# Fitting a nanobody to the MJ1413 helix

An exposed isoleucine sits amid charged side chains on a helix of the target, UPF0145 protein MJ1413 from Methanocaldococcus jannaschii. The binder modelled against this surface is a nanobody (VHH).

Target sequence: MGGMITTTTPYIEGKKIIKYLGFVHGVASVYVTVKYYEDVKDAYERALRESEDTALIRMVDNAKKLGANAIIGINSNYAMVGEKGDMIMVGIYGTAVVVEEDG

Starting nanobody: QVQLVESGGGMVQPGGSLRLSCAASGFTFQDYSMSWVRRAPGKGPEWVSYISSNGYNTVYADSVKGRFTISRDNAKNTLYLQMNSLKPEDTALYYCARLKSWSGWEFDYWGQGTQVTVSS

Every structure and every effect on binding here is a prediction model's assessment, not a measurement. Residues are numbered sequentially along each chain, not by an antibody scheme.

That isoleucine, target Ile57, initially meets binder Trp47, Tyr50 and Val59. The target's Glu50, Asp53, Thr54 and Arg58 lie along the same helix.

## Ser101 to Asp

Q: Binder Ser101, in CDR3, has no stable contact with the target. What happens if it becomes Asp?

A: The candidate scores far below the starting design, and the model cannot place it reliably. Although target Arg49 is nearby, the acidic Glu52 and Asp53 may repel an added negative charge.

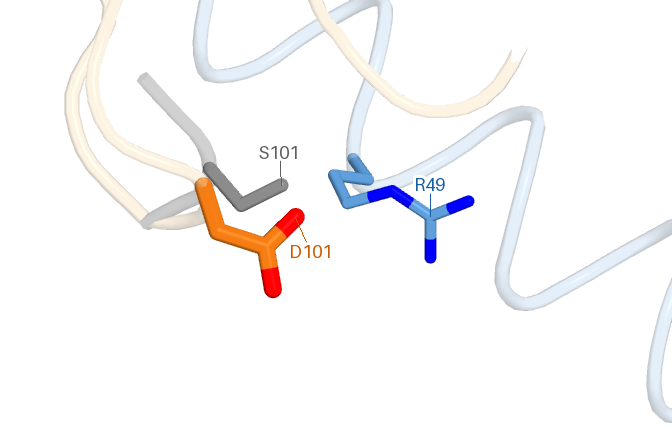
Ser101 to Asp near target Arg49, with the old side chain gray, the new one orange and target residues blue. The close-ups each come from a single predicted structure, whose polar contacts are dashed; the description keeps to bonds found in a majority of the models.

## Ser103 to Met

Q: Binder Ser103, also in CDR3, only grazes target Leu56. How does Met fare here?

A: It underperforms the starting design in silico. No dependable pose emerges, so there are no contacts to explain why.

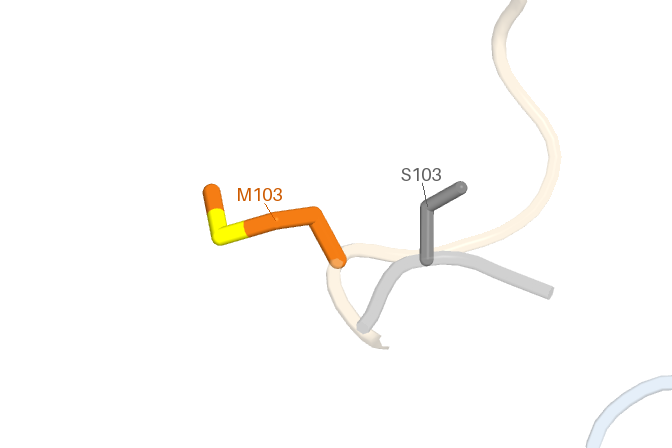
Ser103 to Met, with no target residue close enough to draw.

## Ser101 to Arg

Q: What if binder Ser101, which lacks a steady partner, becomes Arg?

A: This candidate is slightly more likely to bind, by the model, and becomes the best design so far. Arg101 sits near target Arg49, normally an unfavorable pairing, but binder Trp102 now rests against target Arg49 and Glu52. The small gain may come from that packing, or from a positive charge suiting the nearby acids.

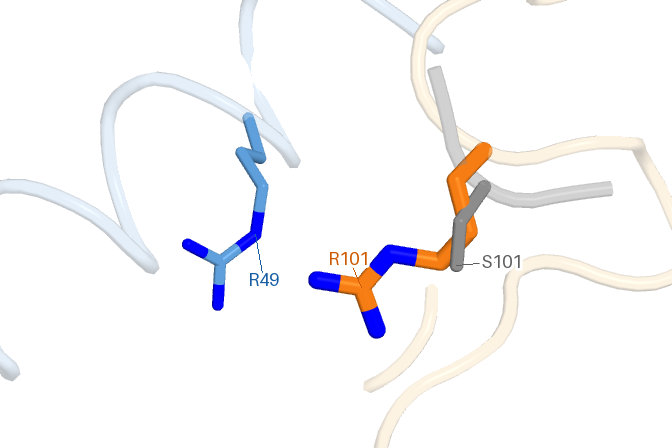
Ser101 to Arg, shown with target Arg49.

## Asn57 to Arg

Q: Binder Asn57, in CDR2, lies against target Thr54. What does Arg do in its place?

A: It scores far below the best design so far and is dropped. The model finds no convincing pose, possibly because a long, positive side chain is repelled by target Arg58.

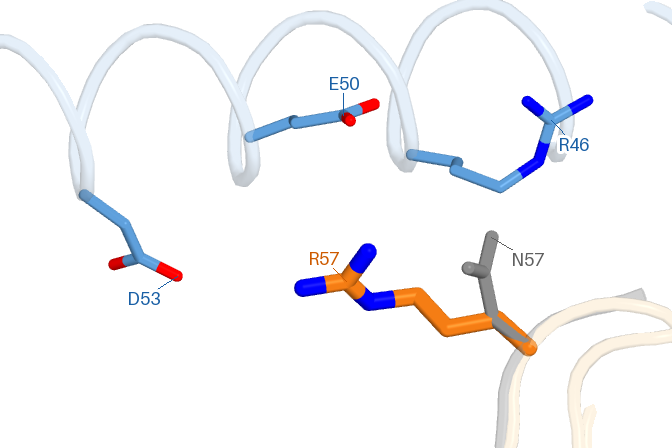
Asn57 to Arg with target Arg46, Glu50 and Asp53, the old binder overlaid on the new pose.

## Asn57 to Ser

Q: And if binder Asn57, beside target Thr54, becomes the smaller Ser?

A: The two designs score about level, so Asn stays. Ser still touches Thr54, which may be why little changes. Elsewhere, binder Arg101 gains a salt bridge to target Glu52, while binder Trp102 loses its packing against Arg49 and Glu52.

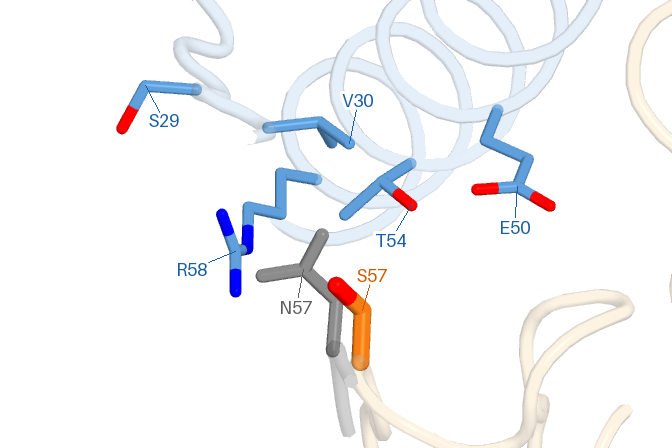
Asn57 to Ser among target Val30, Glu50, Thr54 and Arg58.

## Ser33 to Tyr

Q: Binder Ser33, in CDR1, hydrogen bonds to target Asp53. What follows a change to Tyr?

A: By the model, the candidate is far less likely to bind than the best design so far. Its placement is uncertain, but the bulky ring probably cannot fit where the small serine reaches Asp53.

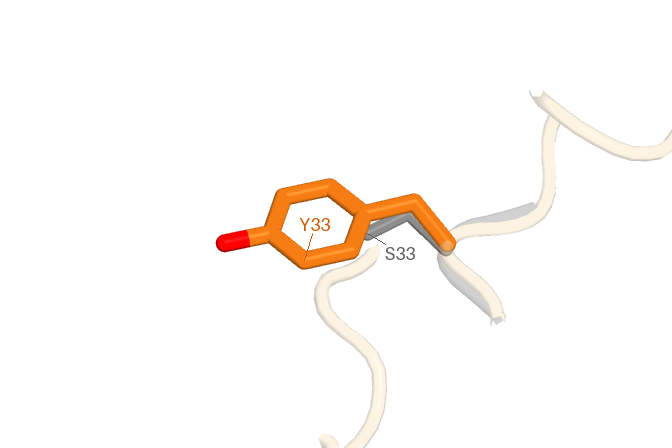
Ser33 to Tyr, the old binder overlaid on the new pose, with no target residue close enough to draw.

## Asn57 to Asp

Q: How does Asp compare with binder Asn57, which touches target Thr54?

A: It outperforms the best design so far in silico and is carried forward alongside Arg101. Asp57 keeps the Thr54 contact and forms a salt bridge with target Arg58, while binder Ser33 settles against target Asp53. Charge plausibly explains this position: negative Asp helps, neutral Ser matches Asn, and positive Arg hurts.

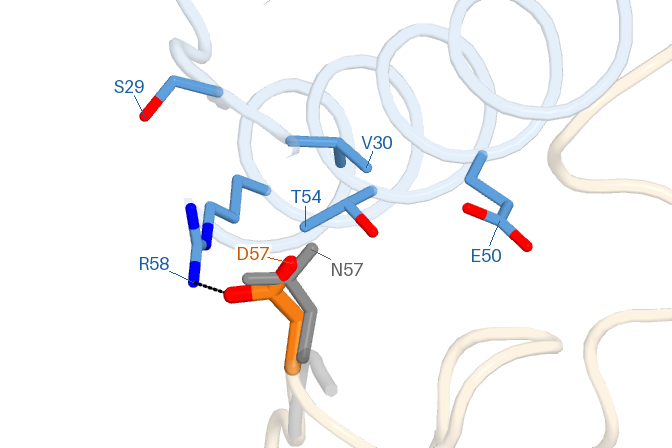
Asn57 to Asp among target Val30, Glu50, Thr54 and Arg58.

## Leu99 to Asn

Q: Binder Leu99, in CDR3, leans on target Asp53. What does a polar Asn do there?

A: The candidate roughly ties with the best design so far, and Leu remains. Asn99 only brushes target Ile57. Binder Trp105 gains contact with Ile57 as binder Trp47 loses it, one of several shifts that may cancel out.

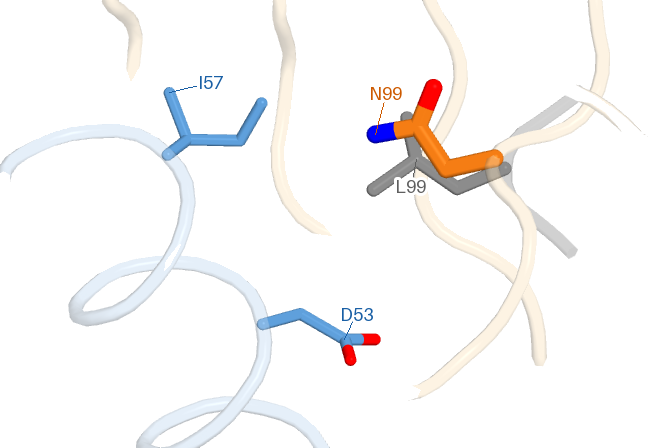
Leu99 to Asn, shown with target Asp53 and Ile57.

## Asn54 to Met

Q: Binder Asn54, in CDR2, touches target Glu50 and hydrogen bonds to it. What if it becomes Met?

A: Binding is about as likely as before, by the model, so the change is not kept. Met lies against target Arg46 and Glu50. Binder positions 53 and 54 lose their hydrogen bonds to Glu50, but binder Ser52 gains one and binder Asp31 pairs with target Arg49, perhaps compensating.

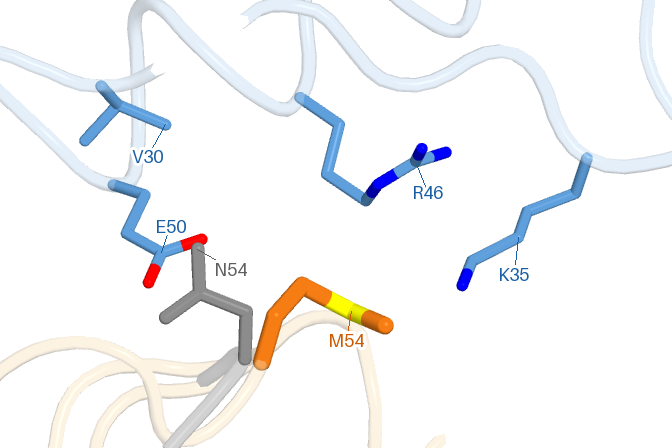
Asn54 to Met among target Val30, Lys35, Arg46 and Glu50.

## Ser53 to Arg

Q: Binder Ser53 also touches and hydrogen bonds to target Glu50. How does Arg fare?

A: It scores below the best design so far and is set aside. Arg53 forms a salt bridge with target Asp53, but gives up the Glu50 hydrogen bond and presses against positive target Arg49. Binder Trp105 also loses contact with target Met4 and Val60. These costs seem to outweigh the new bridge.

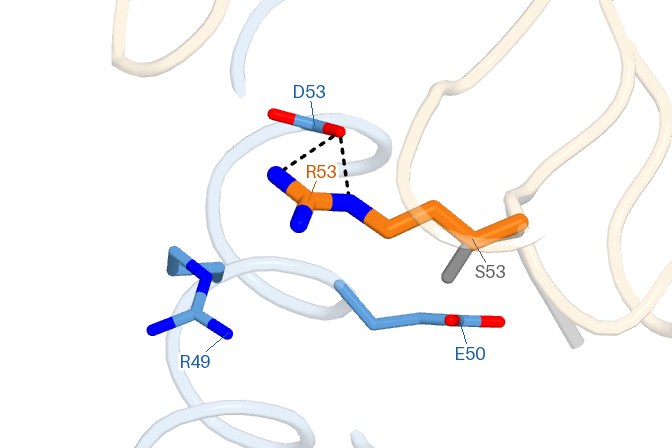
Ser53 to Arg, shown with target Arg49, Glu50 and Asp53.

## Asn54 to Ser

Q: What if binder Asn54, hydrogen bonded to target Glu50, is shortened to Ser?

A: The candidate scores above the best design so far and replaces it. Ser54 hydrogen bonds to Glu50 through both backbone and side chain, and binder Ser52 now touches and bonds to that glutamate too. The shorter residue probably lets CDR2 close around the carboxylate.

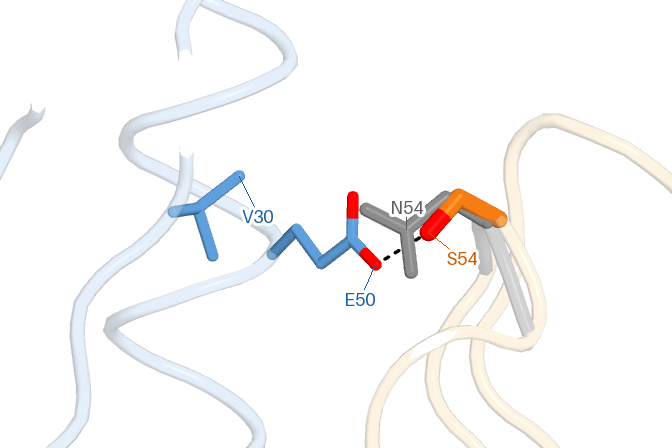
Asn54 to Ser, shown with target Val30 and Glu50.

## Tyr50 to Val

Q: Binder Tyr50, in CDR2, lies across target Asp53, Thr54 and Ile57, hydrogen bonding to the threonine's backbone and side chain. What happens with Val?

A: In silico, it underperforms the best design so far by a wide margin, so Tyr stays. Val reaches only Ile57, the pose shifts, and binder Ser33 loses target Asp53. The tyrosine's ring and hydroxyl appear to hold the nanobody in position on the helix.

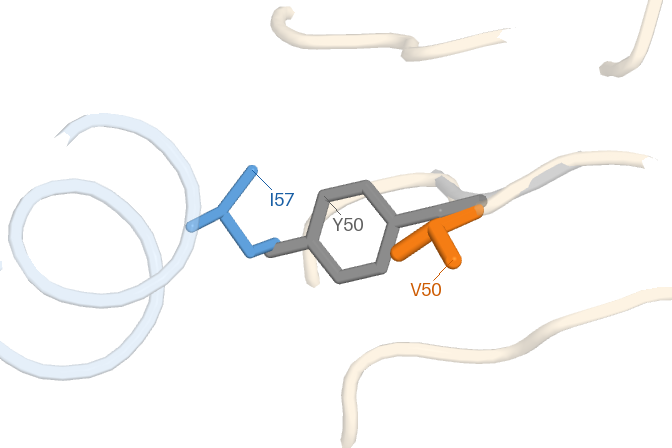
Tyr50 to Val with target Ile57, the old binder overlaid on the new pose.

## Trp105 to Tyr

Q: Binder Trp105, in CDR3, covers target Met1, Met4 and Val60. How does Tyr compare?

A: It performs about equally in silico, and Trp is retained. Tyr contacts target Met1, Ile57 and Val60, and hydrogen bonds to the target's Lys64 and Met1 backbone. Either aromatic ring seems to suit this largely hydrophobic patch.

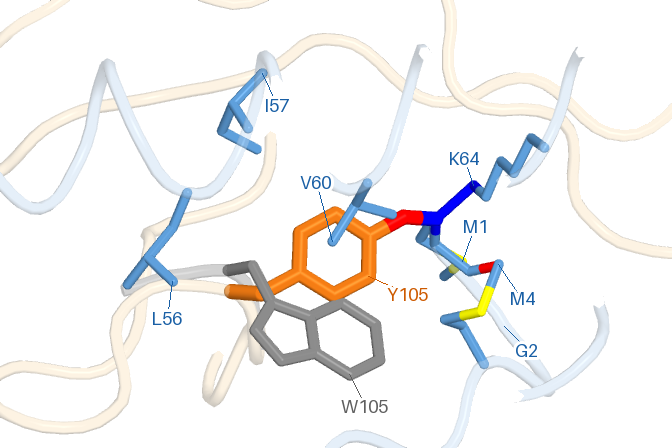
Trp105 to Tyr among target Met1, Met4, Ile57, Val60 and Lys64.

## Gln30 to Asp

Q: Binder Gln30, in CDR1, makes glancing contact with target Lys35. What does Asp do here?

A: It scores slightly above the best design so far and is kept. Asp30 forms a salt bridge with Lys35. Such pairs at an interface's edge are often screened by water, which may explain the modest gain.

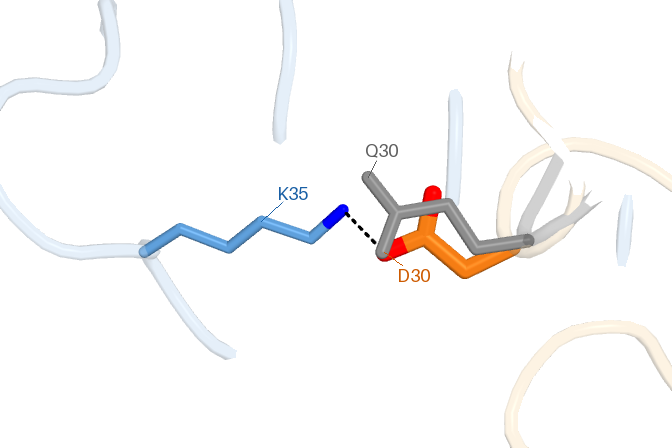
Gln30 to Asp, shown with target Lys35.

## What the target wants

The best design overall combines Ser101 to Arg, Asn57 to Asp, Asn54 to Ser and Gln30 to Asp. By the model, it is far more likely to bind than the start, and its interface is predicted with confidence.

Final nanobody: QVQLVESGGGMVQPGGSLRLSCAASGFTFDDYSMSWVRRAPGKGPEWVSYISSSGYDTVYADSVKGRFTISRDNAKNTLYLQMNSLKPEDTALYYCARLKRWSGWEFDYWGQGTQVTVSS

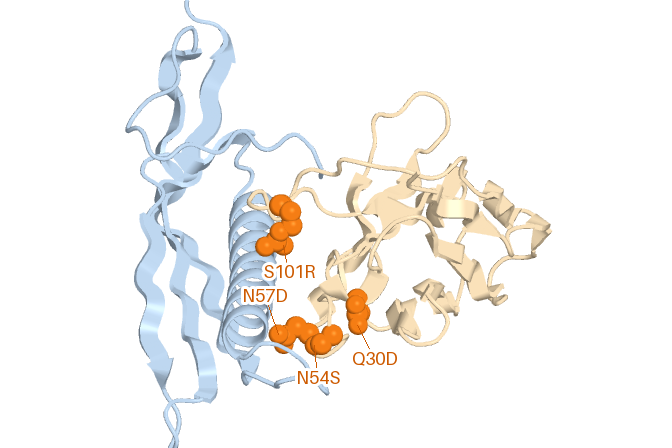
The final complex, with the target pale blue, the binder pale orange and side chains that differ from the start as orange spheres.

The predictions favor a core built on binder Tyr50, spanning target Asp53, Thr54 and Ile57, with binder Trp47 and Val59 also against that isoleucine. They favor small hydrogen bond donors facing the helix's acids: binder Ser33 for target Asp53, and binder Ser52 and Ser54 for target Glu50.

Around this core, they prefer acidic side chains at binder position 57, opposite target Arg58, and more mildly at position 30, opposite target Lys35. Binder Arg101, which pairs with target Asp53 in the final model, brings a slight advantage. Binder position 105 accepts Trp or Tyr, and position 99 accepts Leu or Asn.

On the binder, the predictions argue against Val at 50, Tyr at 33, Arg at 53 or 57, Asp at 101 and Met at 103. With positive and negative charges so close together on this helix, an added charge is best judged against all its neighbors, not just the one it could pair with.